Researcher: A tryptophan on a loop stands out at this site, beside helices that mix hydrophobic and charged side chains. The target is a CBS domain-containing protein from Actinomycetota, possibly just one domain of it, and the binder is a nanobody, numbered sequentially along its chain.

Target: MLFELMEPEEADPVRQLMKYQKGTAGSVMTSEPVILTPDTTVAEALARIREPQLPPAVAAQVFVTRAPMATPTGRYLGIVHFQRLLREPPAEILGGVLDSGIDPLRPETPMVEVTRQMATYDLVALPVVDGANRLVGAVTVDDVLDHSLPPDWRDRDAPPGGASG

Starting design: QVQLQESGGGLVQPGGSLRLSCAASGSISILNVMGWYRQTPGNQRELVATITILGKTKYADSLKGRFTISRENAENTVYLQMNSLKPEDTAIYYCKYEELLVDLSTESYWGQGTQVTVSS

Folding the sequences together gives this model.
Amino acid sequence: MLFELMEPEEADPVRQLMKYQKGTAGSVMTSEPVILTPDTTVAEALARIREPQLPPAVAAQVFVTRAPMATPTGRYLGIVHFQRLLREPPAEILGGVLDSGIDPLRPETPMVEVTRQMATYDLVALPVVDGANRLVGAVTVDDVLDHSLPPDWRDRDAPPGGASG
Amino acid sequence: QVQLQESGGGLVQPGGSLRLSCAASGSISILNVMGWYRQTPGNQRELVATITILGKTKYADSLKGRFTISRENAENTVYLQMNSLKPEDTAIYYCKYEELLVDLSTESYWGQGTQVTVSS
Repeated sequence: MLFELMEPEEADPVRQLMKYQKGTAGSVMTSEPVILTPDTTVAEALARIREPQLPPAVAAQVFVTRAPMATPTGRYLGIVHFQRLLREPPAEILGGVLDSGIDPLRPETPMVEVTRQMATYDLVALPVVDGANRLVGAVTVDDVLDHSLPPDWRDRDAPPGGASG
Repeated sequence: QVQLQESGGGLVQPGGSLRLSCAASGSISILNVMGWYRQTPGNQRELVATITILGKTKYADSLKGRFTISRENAENTVYLQMNSLKPEDTAIYYCKYEELLVDLSTESYWGQGTQVTVSS
């Protein structure tokens, strides 16, 4: 009821997550990835991802978009991985080094396809882009693991008879 | 299929340190969790620590502060640094690899185990 009184706005990440069907990229994505402009320097990007409170999965890359710089963003331009930032000159701008060749997920992409793309292309994170070419979030391997399995799945012991075959 | 090769166990005096390693080979998925479990005679295997490919860790509450799990993804190898070892840490330590399959089920693989003995 409360969410029905709120207009579906692009700047309301709680409403966006609530409107996506379970079992899709939209339902598991984070709406707070690191988002920077193409005019941001490599030095500035490195400073941003060094923030100690960022989870490692969020800090492994930056996404490059036009304004606005909060999901949903302006036009999605590409991704810059942490390893690339380490190799580029500090004064270089992200617009000159971004990778635009990774096919983004759509919010409706089912989790089996998200899992397949991550496993097939060895990608630890994928952007989620809507039909207006706006970044609406990102899915990491940790998001997939956390949402696809019960909360205590790491605590489970295998039965002894289920060991090696 | 995934195969696990454990090493680094042995005999150590109380207060000492050991570093276990486990190398995974075969068809390795990026959607995996690796970790260490231990077992004493007459008891069930218990969690020691796990780590994802992005470095998200979990530790058994009783072991935090003494044991550290780490991971080298280029070699698909996990390490368990065990410090301030006590006789009660004596156990067989097993490496586990678990992956999320594309149908969202899981598959688990276990190492053969490596003995750690802390003698008084």

Modeller: That tryptophan is the target's Trp153. Every structure and every effect on binding here comes from computation, not experiment.

Researcher: The first step is L100F/D103L, in the binder's CDR3. Leu100 lies against the target's Val144, Leu145 and Ser148, while Asp103 has no steady contact. What happens?

Modeller: The pair ranks far lower than the start, and no reliable binding pose emerges. Phenylalanine may be too bulky against that helix, but removing the aspartate's charge could also matter.

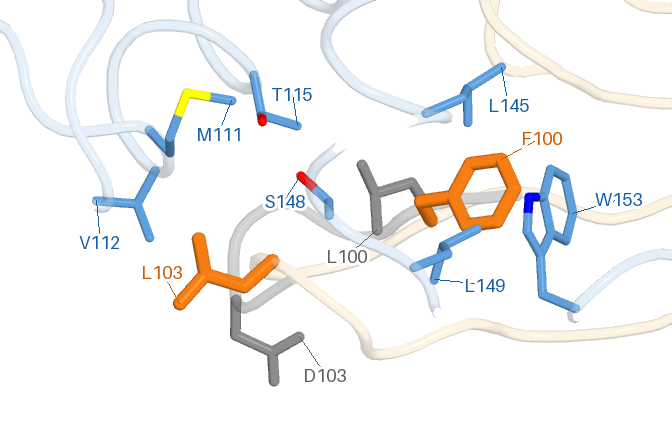
L100F/D103L overlaid on the earlier pose near target Val112, Leu145 and Ser148, with old side chains gray, new ones orange and target residues blue. In every panel, a dashed line is a polar contact in that particular model; the text counts only contacts that most of the models share.

Researcher: What about L31K? In CDR1, Leu31 sits among the target's Thr115, Met118, Val141 and Val144.

Modeller: It is predicted to destabilize the complex severely, leaving its arrangement uncertain. Those neighbours are mostly nonpolar, so lysine would probably have to bury its charge without a partner.

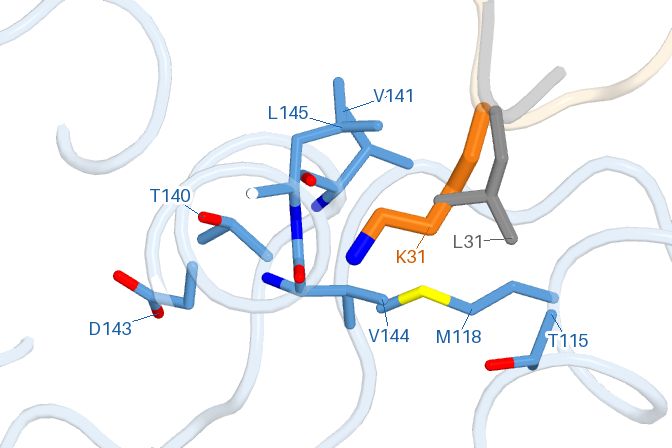
L31K overlaid on the earlier pose, with target Thr115, Met118, Val141 and Val144.

Researcher: Next is T52V/E98S. Thr52 in CDR2 hydrogen-bonds to the target's Asp142 and touches Leu145, and Glu98 in CDR3 rests on Trp153.

Modeller: The ranking hardly moves, so the starting design stays. Val52 keeps both neighbours without the hydrogen bond, and Ser98 still meets Trp153. Elsewhere, the binder's Tyr37 reaches Arg154, while its Lys58 loses a salt bridge to Asp155. The hydrogen bond looks dispensable, though opposing effects could be cancelling.

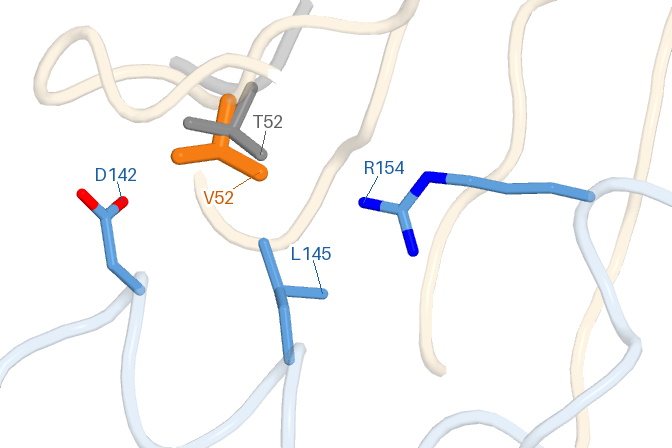
T52V beside target Asp142, Leu145 and Arg154.

Researcher: And I30W/L54N? Ile30 in CDR1 contacts the target's Asp122, Leu123 and Val124. Leu54 in CDR2 covers Ala57, Val124 and Val141.

Modeller: This one ranks much lower, with no dependable pose. Tryptophan may crowd the loop, and asparagine puts a polar amide against a hydrophobic patch. Either could be responsible.

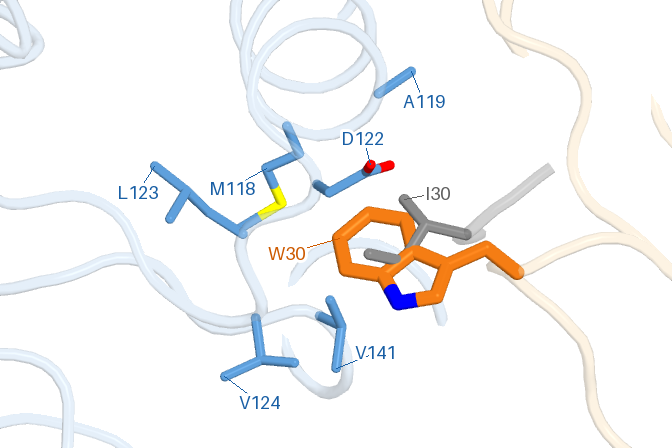
I30W near target Asp122, Leu123 and Val124.

Researcher: How does I30V fare, at that same contact with Asp122, Leu123 and Val124?

Modeller: It is predicted to stabilize the complex substantially and becomes the best design so far. Val30 keeps Asp122 and Val124, gives up Leu123 and reaches Val141. In CDR3, Leu100 trades Ser148 for Leu149, and Thr106 picks up Trp153. Removing one methyl group may let CDR1 settle more closely, though these modest shifts don't fully explain the size of the gain.

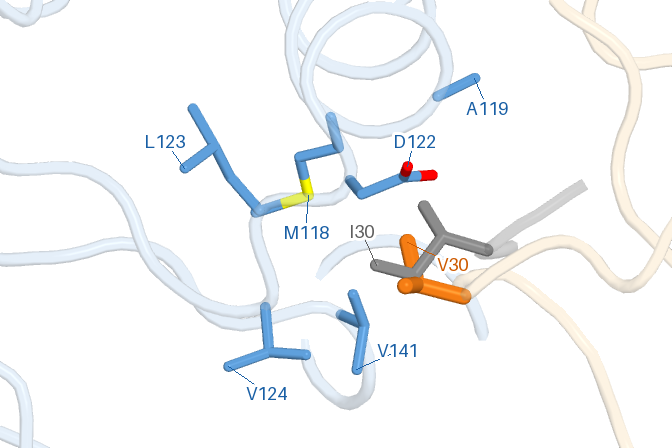
I30V with target Asp122, Leu123, Val124 and Val141.

Researcher: With Val30 in place, consider S108T. Ser108 in CDR3 has no consistent partner on the target.

Modeller: The two designs rank about level, and Ser108 stays. Threonine finds no steady partner either, which probably explains why the extra methyl matters so little.

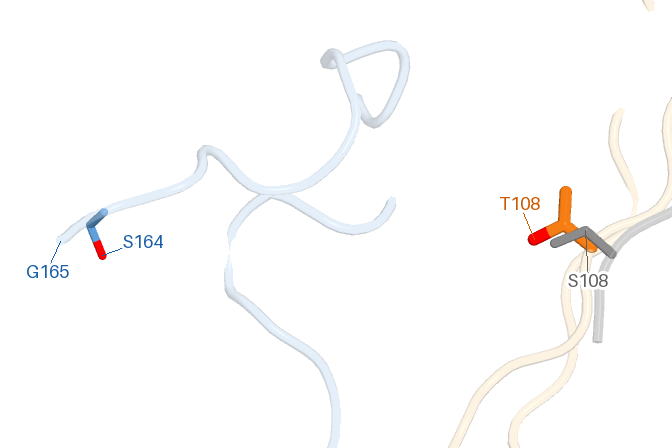
S108T with target Ser164 and Gly165.

Researcher: What does I53P do? Ile53 in CDR2 only grazes the target's Val124 and Val141.

Modeller: It ranks lower than the best design so far. Pro53 does lie against Val141 and Leu145, but the binder's Lys56 stops packing on Asp142, and CDR3 loses its contacts with Leu149 and Trp153. Proline restricts the backbone, so it may shift the loop at a cost that outweighs the local gain.

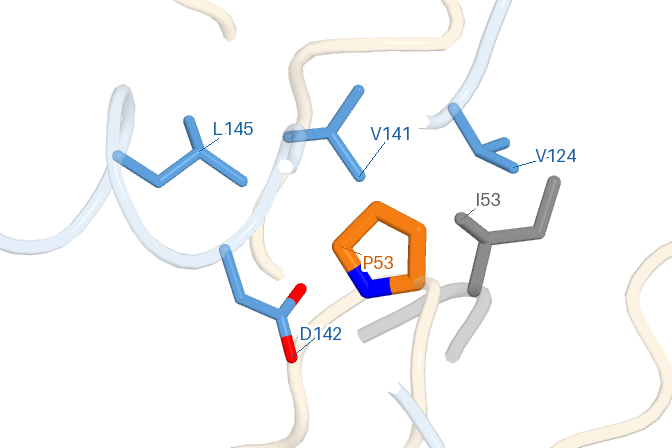
I53P near target Val124, Val141 and Leu145.

Researcher: Take L54Y. At this stage the binder's Leu54 touches Ala57, Val124, Val141 and Asp142.

Modeller: Tyrosine is predicted to destabilize the complex sharply, and the binder cannot be placed with confidence. A long, rigid ring with a hydroxyl probably suits this patch less well than a compact aliphatic side chain.

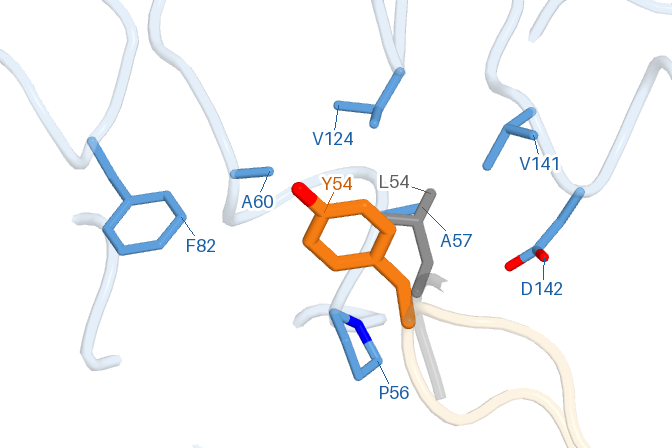
L54Y among target Ala57, Val124, Val141 and Asp142.

Researcher: Then K56R/E98I. Lys56 in CDR2 leans on the target's Asp142 and forms a salt bridge with Asp146, while Glu98 sits against Trp153.

Modeller: Together they rank higher, and both substitutions join Val30 in the best design so far. Arg56 bridges to Asp142 as well as Asp146, and Ile98 keeps the Trp153 contact. The binder's Arg45, Leu47 and Thr50 gain contacts with Pro159, Arg154 and Trp153, respectively, although Leu100 lets go of Leu149 and Thr106 of Trp153.

Arginine's broad guanidinium group can span neighbouring carboxylates, and isoleucine offers the indole ring a nonpolar surface. Both are plausible reasons, but neither substitution appears alone, so the credit cannot be divided.

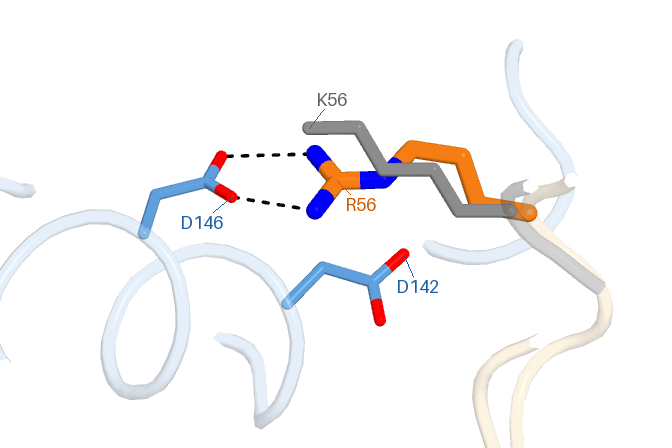
K56R with target Asp142 and Asp146.

Researcher: On that background, what about V33I? Val33 in CDR1 contacts the target's Leu145 and Trp153.

Modeller: No real change is predicted, so valine stays. Ile33 has the same partners, while the binder's Arg45 loses Pro159. There seems to be room for the added methyl, but no reward for it.

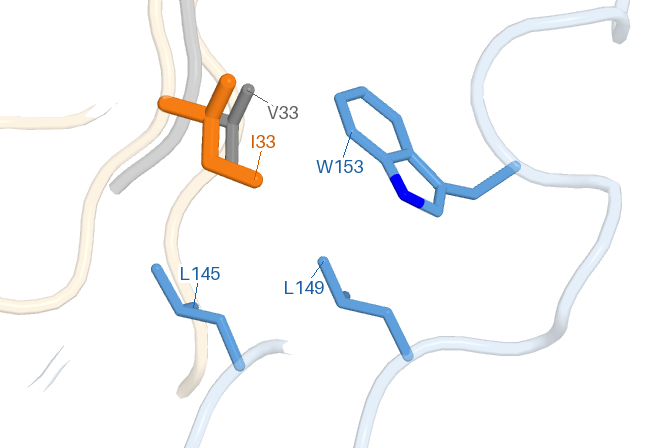
V33I beside target Leu145, Leu149 and Trp153.

Researcher: And S105T, where Ser105 in CDR3 makes no lasting contact with the target?

Modeller: It ranks much the same and is not kept. Thr105 also stays clear of the target, so it presumably has little to influence.

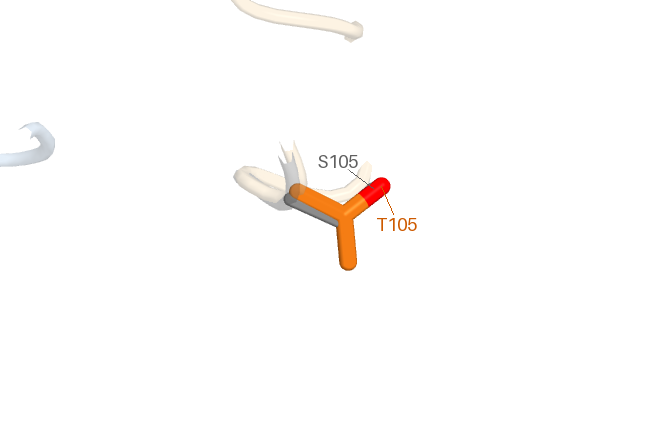
S105T, with no target residue close enough to be drawn.

Researcher: Its neighbour Thr106 now only brushes the target's Leu149. What comes of T106S?

Modeller: Predicted stability is essentially unchanged, and threonine remains. Serine makes the same glancing contact, suggesting that the methyl contributes little here.

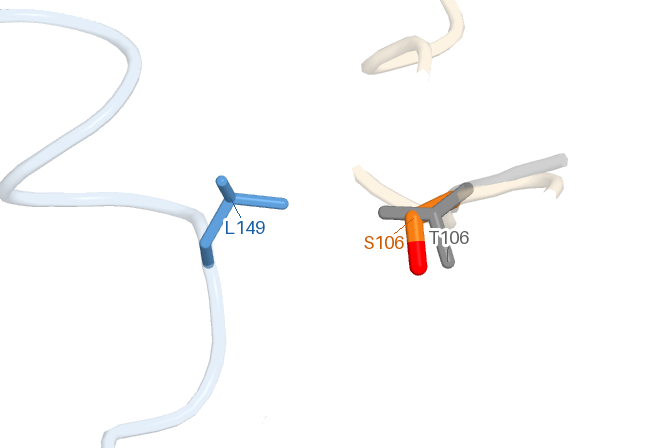
T106S near target Leu149.

Researcher: How about S29V/V102W? Ser29 in CDR1 skims the target's Ala119, and Val102 in CDR3 lies against Arg116.

Modeller: That combination is predicted to destabilize the complex. Val29 has no steady contact, and Trp102 still meets only Arg116. The binder's Leu31 gains Leu145, while Arg45 loses Pro159. Tryptophan can stack on arginine, but here its bulk brings no new partner. The contacts don't reveal which substitution causes the drop.

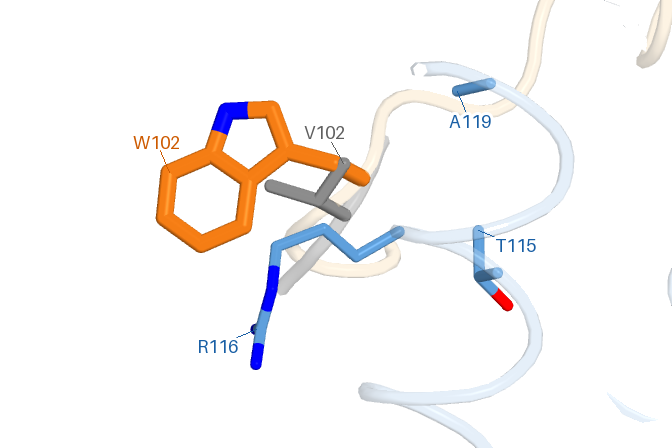
V102W with target Thr115, Arg116 and Ala119.

Researcher: What of L100H? The binder's Leu100 rests on Val144, Leu145 and Ser148.

Modeller: The variant falls far down the ranking and yields no trustworthy pose. This substitution stands alone, so position 100 itself is sensitive. Histidine is polar, but the earlier variant carrying nonpolar phenylalanine also fares badly, so a flat ring may simply fit this helix less well than leucine does.

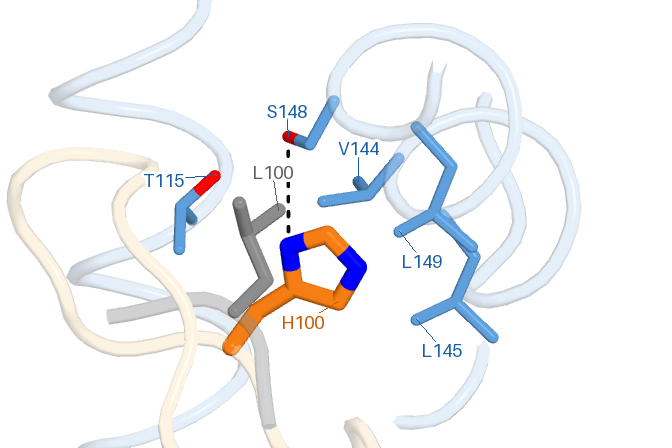
L100H near target Val144, Leu145 and Ser148.

Researcher: Now L54Y/V102I. The binder's Leu54 contacts Ala57, Val124, Val141 and Asp142, and its Val102 contacts Arg116.

Modeller: It ranks lower, so neither substitution is kept. This time there is a pose, in which Tyr54 retains Ala57, Val124 and Val141, adds Ala60 and leaves Asp142. Ile102 stays on Arg116. The binder's Trp110 gains a hydrogen bond to the Asp157 backbone, but Arg56 loses its salt bridge to Asp142.

The ring may be accommodated only by moving CDR2, which would fit both tyrosine results. The milder drop cannot be credited to Ile102, because the background now also includes K56R/E98I.

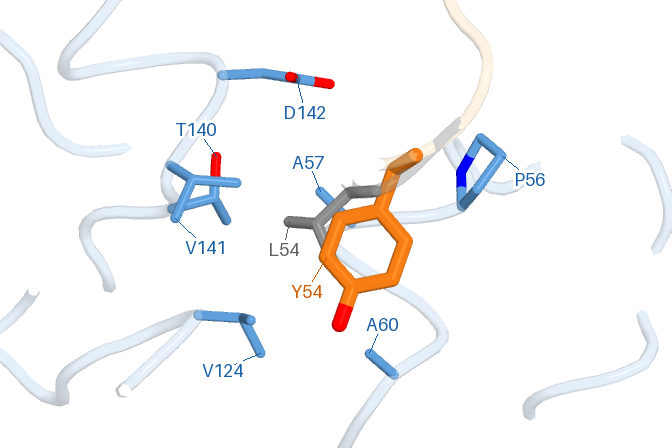
L54Y with target Ala57, Ala60, Val124 and Val141.

Researcher: Which design is best overall?

Modeller: The one carrying I30V/K56R/E98I. It ranks far higher than the start, and its predicted interface is moderately confident.

Final design: QVQLQESGGGLVQPGGSLRLSCAASGSISVLNVMGWYRQTPGNQRELVATITILGRTKYADSLKGRFTISRENAENTVYLQMNSLKPEDTAIYYCKYIELLVDLSTESYWGQGTQVTVSS

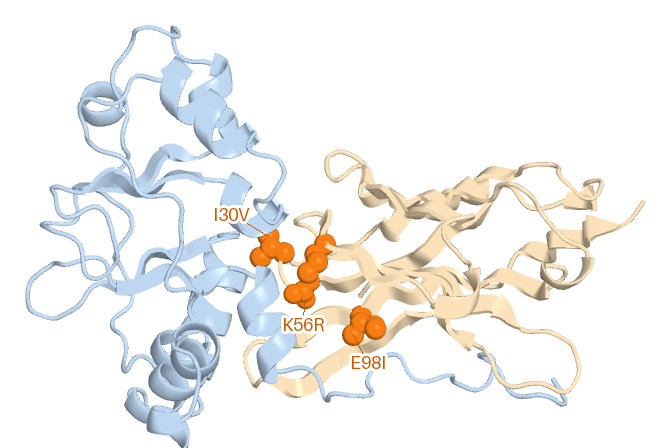
The whole final complex, with the target pale blue, the binder pale orange and the side chains that differ from the start as orange spheres.

Researcher: So what does this target want from a binder?

Modeller: The predictions favor compact aliphatic side chains over the hydrophobic surface formed by the target's Met118, Val124, Val141, Val144 and Leu145. The binder supplies Val30, Leu31, Leu54 and Leu100, and valine in place of isoleucine at position 30 is the clearest single gain.

At the target's Asp142 and Asp146, they favor a positive charge, with Arg56 preferred in combination with Ile98 against Trp153. The binder's position 33 also meets that tryptophan and accepts valine or isoleucine. Val102 and Leu104 cover the helix running from Met111 to Arg116, and framework residues such as Tyr37, Arg45 and Trp110 meet the loop beyond Trp153, though only position 102 among these is varied.

The predictions argue against lysine at binder position 31, proline at 53, and rings at 54 or 100. Tryptophan at 30 or 102 and asparagine at 54 are suspect, but appear only in pairs. Swapping serine and threonine at 105, 106 or 108 makes little predicted difference.